# Nanobody designs against an EthD domain-containing protein

Target, a bacterial EthD domain-containing protein: MTDHQGLLLFMADIDAKREDEFNRWYEEEHVPERLAIPGFLRACRYKAVVGAPRYLALYEVVSPDVFSSAEYLRYLKGPGETAGTKSILTSTTNVTRNIYMKISERRA

Starting nanobody, numbered sequentially along the chain: QVQLQESGGGLVQPGGSLRLSCAASGFTIGSYLNRWYRQAPGEEREFVAFIRRRSDYTNYADSVKGRFTISRDNGKNTLYLQMNSLKPEDTAVYFCVAISKNGKLSWGQGTQVTVSS

Modelled complex:
């Protein structure tokens, strides 16, 4: 009877010349677009203090099935993501993209 | 209260032009990600164009590139879609949508565009 909440993890390094553009794209386009998809609950972004890659994005969703949903695949993955995202993604390296199911949770 | 209202639709012959407007109230249009979608009868909504929050960066569906232009007038709090070289396949109800930084969607009511000889 565990909570079947899901998590999308995306980690990457970004070409230093495009770092400001990458962060602006994330905040002004990508995160709002993702949070508008039914089933997306929360987005958090982190910058590495220790370790690599330098950037981490986490998206909490109601279920890992969100990433197979018609809404995810059709309405908000469109050309806007392709054009802006394609331009940015050609400058990313050390990319990891994983989908997880939450298996436990504790609060302090 | 956040509201969007489209206008400027109508009947036009192939090759013609229309300019759609989307007037925003209750929020500042430039602080949102703005998009145009369209829906033909019996079809799902299709992405047409977008403009980023706080930026002039734009992008378009392949089917409308070079013919359609999205723009925003922050002084008038209005989003526009200039549609040139219209084709019968552009016939649809056109919707504007605004997406906040937190992913909240606001949809307009839609305006009909009909391209027919």
């Amino acid at each position: 009877m565990t909570d079947h909440q899901g998590l999308l993890l995306f980690m990457a390094d970004i070409d230093a010349k495009r770092e400001d553009e990458f962060n602006r794209w994330y905040e002004e386009e990508h995160v709002p677009e993702r949070l508008a998809i039914p089933g997306f609950l929360r987005a958090c972004r982190y910058k590495a203090v220790v370790g690599a890659p330098r950037y981490l994005a986490l998206y909490e969703v109601v279920s890992p099935d969100v990433f197979s949903s018609a809404e995810y695949l059709r309405y908000l993955k469109g050309p806007g993501e392709t054009a802006g995202t394609k331009s940015i993604l050609t400058s990313t390296t050390n990319v990891t993209r994983n989908i997880y199911m939450k298996i436990s949770e504790r609060r302090a | 209260q956040v509201q969007l209202q489209e206008s400027g639709g109508g009947l036009v012959q192939p090759g013609g032009s229309l300019r759609l407007s989307c007037a925003a109230s209750g929020f500042t249009i430039g602080s949102y990600l703005n998009r145009w979608y369209r829906q033909a009868p019996g079809e799902e909504r299709e992405f047409v164009a977008f403009i980023r929050r706080r930026s002039d960066y734009t992008n378009y569906a392949d089917s409308v590139k070079g013919r359609f232009t999205i723009s925003r007038d922050n002084g008038k709090n209005t989003l526009y879609l200039q549609m040139n070289s219209l084709k019968p396949e552009d016939t649809a109800v056109y919707f504007c949508v605004a997406i906040s930084k937190n992913g909240k969607l606001s949809w307009g009511q839609g305006t009909q565009v009909t391209v027919s000889s």

All structures and changes in binding described here were predicted by a computational model, not measured.

## 1. S100D

S100, in the binder's CDR3, only grazed target P32. With aspartate there, the design scored below the starting nanobody, which remained the working design. The model could not place the variant reliably. An added negative charge may be unwelcome near a helix carrying target E28, E29 and E33.

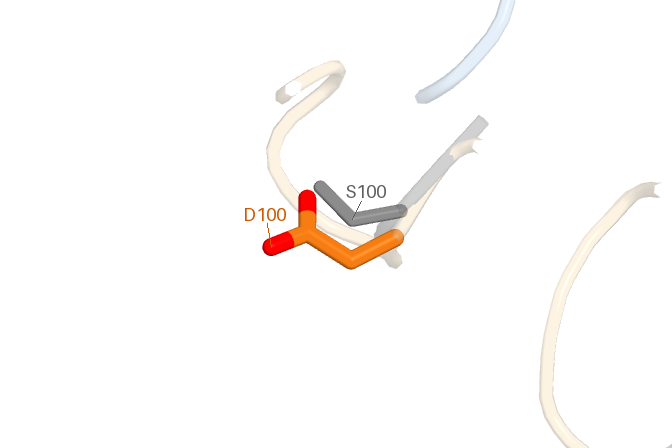
S100D, with no target residue near enough to draw; close-ups show old side chains in gray, new ones in orange and target residues in blue. The close-ups each come from a single predicted structure, whose polar contacts are dashed; the discussion ignores those that don't recur across predictions.

## 2. F50S

In CDR2, F50 lay against target E29. The modelled interface improved greatly with serine, and this became the working design.

S50 itself just brushed target T82, but its neighbours gained contacts with target E28: R52 packed against it, R53 made a backbone-to-backbone hydrogen bond, and S55 added another hydrogen bond. Removing the bulky ring probably let CDR2 settle against the acidic helix.

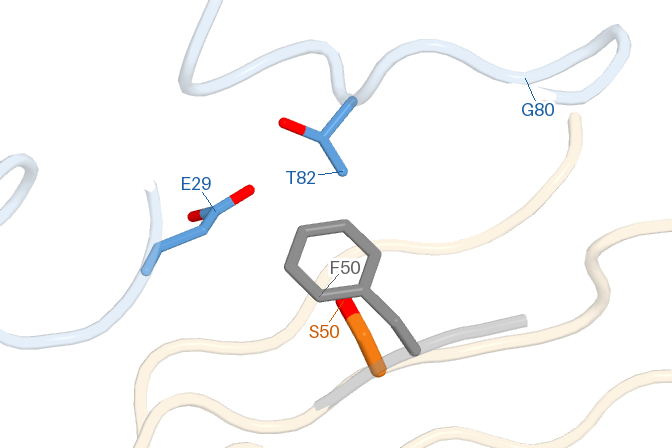
F50S with target E29, G80 and T82.

## 3. R35N+G103W

Binder R35, in CDR1, formed salt bridges with target E29 and E33 and a hydrogen bond to the backbone of L76. G103, in CDR3, lightly touched target P32, L35 and A36.

The pair was predicted to diminish binding sharply and was dropped. No dependable pose emerged. Asparagine lacks arginine's charge and reach, and tryptophan may have crowded the helix, but their effects could not be separated.

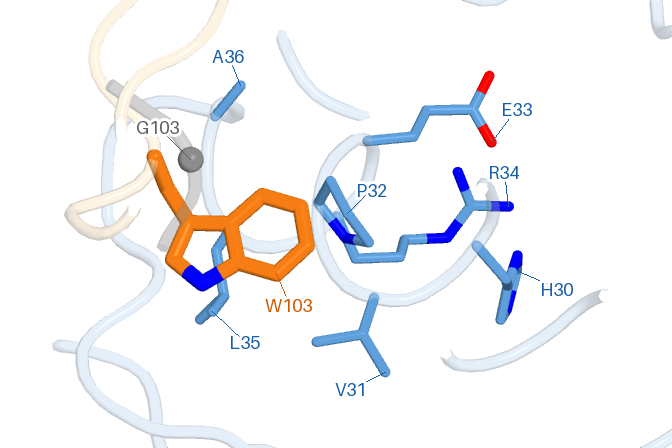
G103W laid onto the earlier design's pose, with target H30 through A36.

## 4. R52M+L105R

R52, in CDR2, packed against target W25, E28 and E29 and formed salt bridges with both glutamates. L105, in CDR3, rested on target A36.

This design scored far below the working design, and its placement was uncertain. Methionine would give up the salt bridges, while arginine would put a large charged group beside a small nonpolar residue. Either could have been responsible.

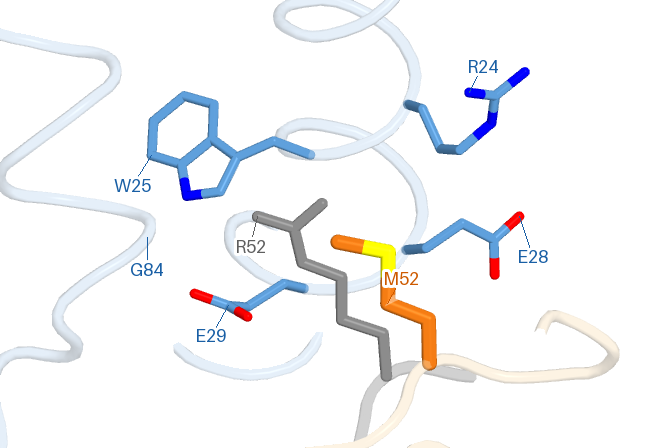
R52M with target R24, W25, E28, E29 and G84.

## 5. R52Y

Tyrosine was tried alone in place of the same arginine, which lay across target W25, E28 and E29. Predicted binding was essentially unchanged, and the working design kept R52.

The pose shifted. Y52 packed against target R24, W25, E28 and E29 and hydrogen-bonded to E29. Binder F47 gained a backbone hydrogen bond with target P79 and packing on T82. Binder R53 gained a salt bridge with target E28, although R53 and S55 lost their hydrogen bonds to E27 and E28. These changes apparently balanced, suggesting that a large side chain with a polar tip can serve here without a charge.

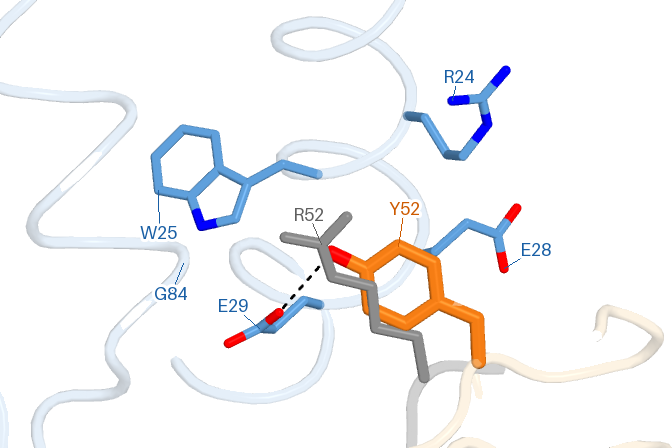
R52Y with target R24, W25, E28, E29 and G84.

## 6. L105G

This swap removed the CDR3 side chain that rested on target A36. The modelled interface deteriorated badly, with no trustworthy pose, so leucine stayed. Glycine offers no side chain to pack and loosens the backbone, and either effect could have unsettled the loop.

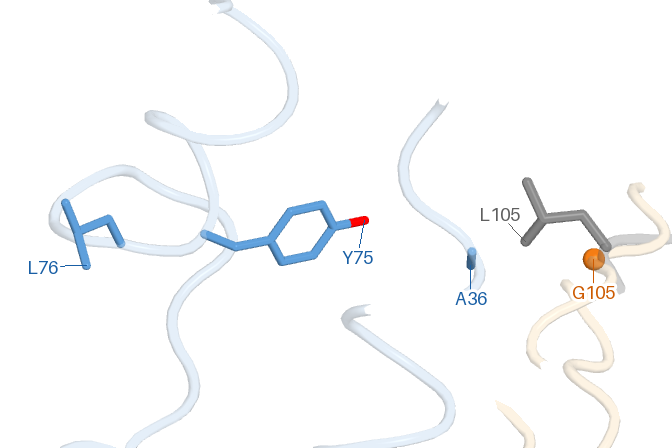
L105G with target A36, Y75 and L76.

## 7. I99L

I99, in CDR3, packed against target P32. The leucine version was expected to be a much weaker binder and was set aside. The model found no convincing arrangement for it. Since the two residues match in size and are both nonpolar, isoleucine's branching near the backbone may matter for the fit or the loop's shape.

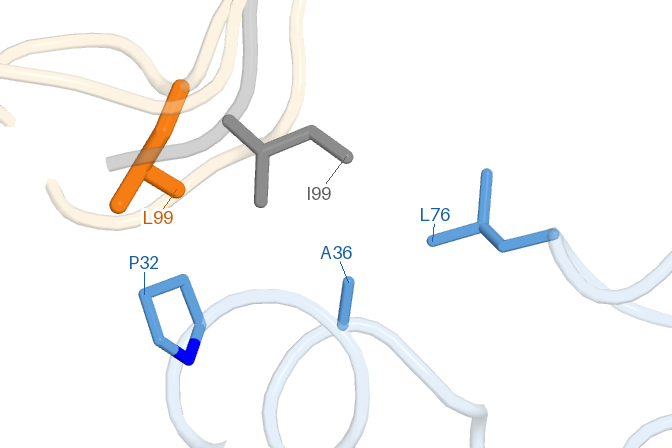
I99L laid onto the earlier design's pose, with target P32, A36 and L76.

## 8. Y57S+L105F

Y57, in CDR2, covered target G84, while binder L105 touched target A36. Together the swaps scored well below the working design, and neither was kept. The binder's position was unresolved. Serine may have been too small to cover the exposed glycine, or phenylalanine too rigid beside A36.

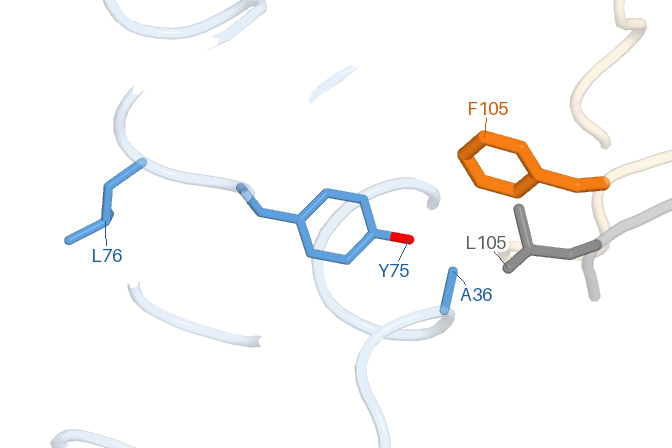
L105F with target A36, Y75 and L76.

## 9. R35H

Histidine replaced the CDR1 arginine that reached target E29, E33 and the backbone of L76. Predicted binding was far weaker, and R35 was retained. No reliable pose was obtained. Like the asparagine tried earlier, histidine is shorter and usually uncharged, and this single swap suggested that the glutamates favor a long, positive partner here.

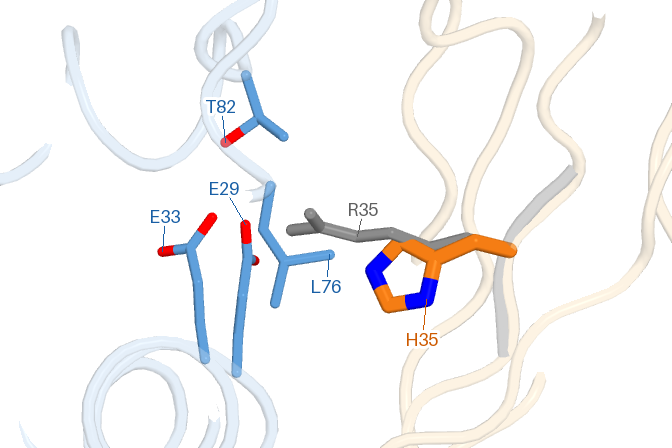
R35H laid onto the earlier design's pose, with target E29, E33, L76 and T82.

## 10. L33R+S55T

L33, in CDR1, packed against target E29, and S55, in CDR2, hydrogen-bonded to target E28. The modelled interface deteriorated severely, leaving no credible pose, and the working design stood. Although arginine suits acidic surfaces in principle, it may have lacked room beside binder R35. Threonine's extra methyl group could also have disturbed the hydrogen bond.

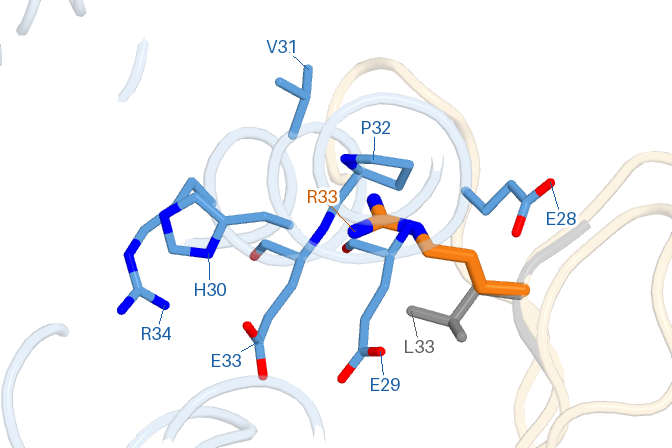
L33R laid onto the earlier design's pose, with target E28 through R34.

## 11. R54N+L105K

R54, in CDR2, made only slight contact with target E28, and binder L105 sat on target A36. The combination was predicted to boost binding and became the working design, carrying F50S forward as well.

N54 still only skimmed E28, and K105 still packed on A36, presumably through its hydrocarbon stem. Elsewhere, binder E44 regained a salt bridge with target R74 that the starting nanobody had made, and binder N59 gained a hydrogen bond to target E29. A small adjustment in seating may explain this, but neither swap could be credited alone.

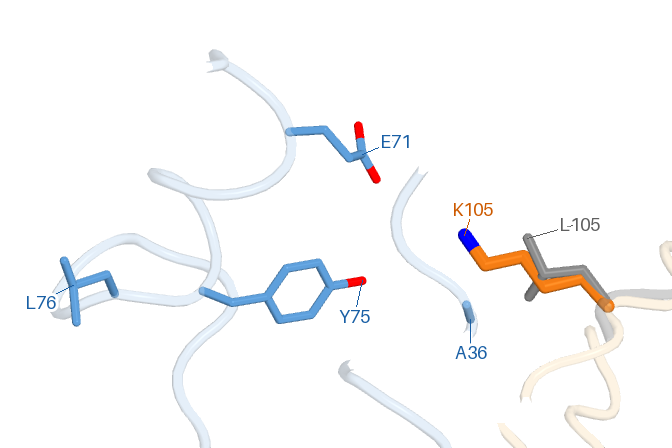
L105K with target A36, E71, Y75 and L76.

## 12. R52M+R53N

Binder R52 packed on target W25 and paired with E28 and E29. Its CDR2 neighbour R53 formed a salt bridge with target E27, hydrogen-bonded to the backbones of E27 and E28, and packed on E28.

The double swap scored far below the working design and was discarded. The model could not settle on a pose. Removing two positive charges from a row of three glutamates was the likely cause, though each swap's share was unknown.

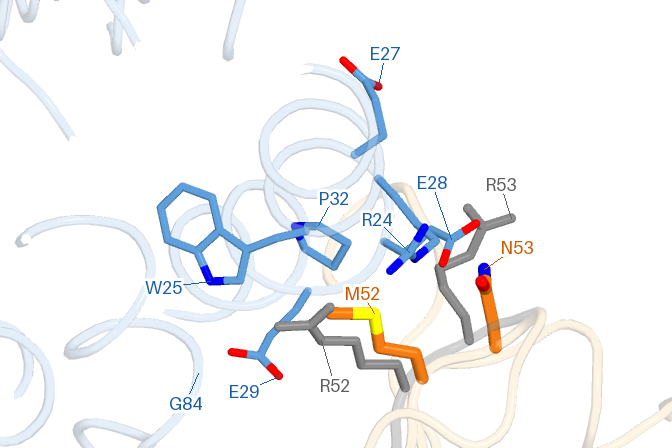
R52M+R53N with target R24, W25, E27, E28, E29, P32 and G84.

## 13. K101R

K101, in CDR3, brushed target V31, P32 and L35. Arginine was predicted to diminish binding greatly, so lysine stayed. R101 still touched P32 and L35 lightly, and the charge was the same. The contacts did not explain so large a drop.

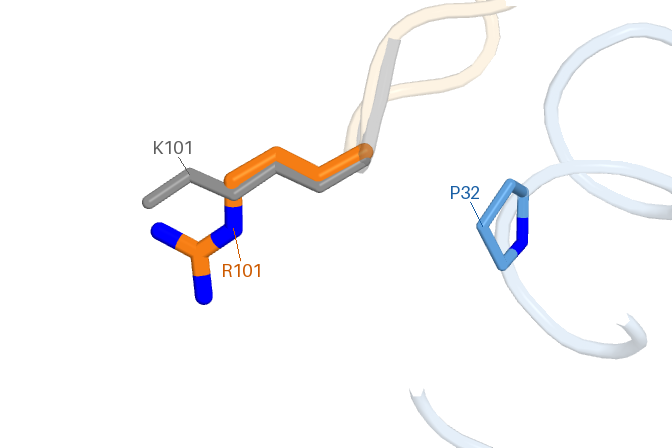
K101R with target P32.

## 14. L33F

In the working design, CDR1's L33 packed against target E33. With phenylalanine, the nanobody was expected to be a far weaker binder, and the swap was not adopted. F33 lay against target E29 instead, and binder R53 lost its salt bridge with target E27. The larger ring may have nudged CDR2 out of position.

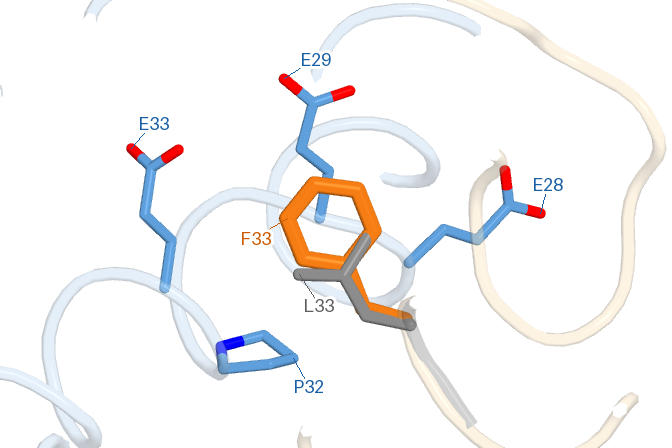
L33F with target E28, E29, P32 and E33.

## 15. R53S

Serine replaced the CDR2 arginine that held target E27 and E28 through a salt bridge, backbone hydrogen bonds and packing. Predicted binding was much weaker, so the working design kept R53. S53 hardly reached E28, and binder R52 also lost its salt bridge with that residue. R53 therefore seemed both to grip the helix and to steady its neighbour.

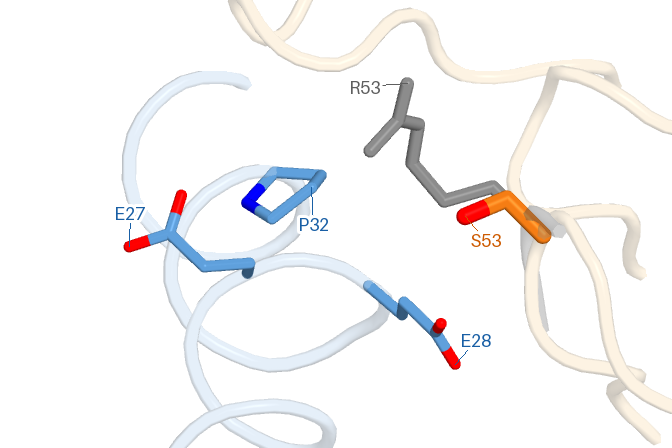
R53S with target E27, E28 and P32.

## 16. S55M

S55, in CDR2, donated a hydrogen bond to target E28. The modelled interface deteriorated markedly with methionine, and serine stayed. M55 packed against target R24 and E28, but the hydrogen bond was gone, as were the salt bridges from binder R52 to E28 and R53 to E27. The added packing apparently could not repay the damage to this polar network.

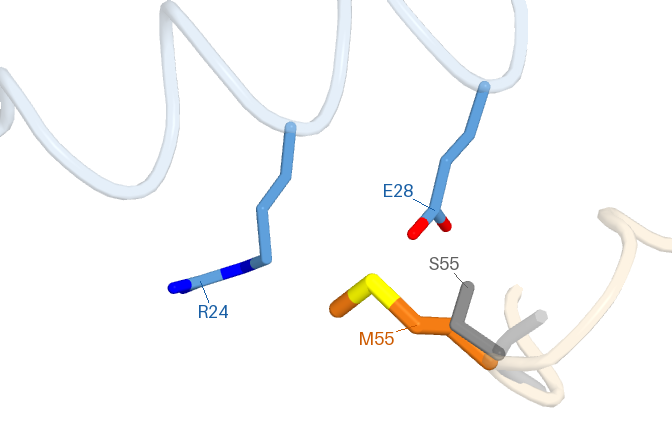
S55M with target R24 and E28.

## The best design and what the target favors

Design 11 was the best overall. With F50S+R54N+L105K, it scored far above the starting nanobody, although its predicted interface was only moderately confident.

Final sequence: QVQLQESGGGLVQPGGSLRLSCAASGFTIGSYLNRWYRQAPGEEREFVASIRRNSDYTNYADSVKGRFTISRDNGKNTLYLQMNSLKPEDTAVYFCVAISKNGKKSWGQGTQVTVSS

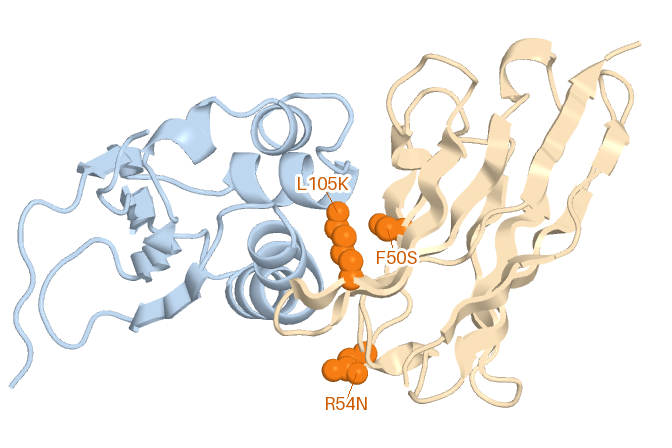
The whole final complex, with the target in pale blue, the binder in pale orange and side chains that differ from the start as orange spheres.

The predictions favor a binder that meets the target's acidic helix, at E27, E28, E29 and E33, with well-placed positive and polar groups. Arginine is preferred at binder positions 35 and 53. Position 52 suits a large side chain that both packs on target W25 and bonds to E29, with arginine and tyrosine about equal. Serine is favored at 50, where it probably makes room, and at 55, where it bonds to E28.

Beside this network, the predictions favor closely fitted packing: leucine at binder 33 against target E33, isoleucine at 99 against P32 and A36, and a side chain such as lysine or leucine at 105 against A36. Binder Y57 on target G84, N59 on E29, T82 and G84, Y37 on Y75, and E44 on R74 complete the modelled interface, though none was tested alone.

The predictions argue against shortening R35 or R53, adding bulk at 33, 50 or 55, placing aspartate at 100, or cutting 105 down to glycine. Even conservative CDR3 swaps call for caution, since I99L and K101R each carried a large predicted cost.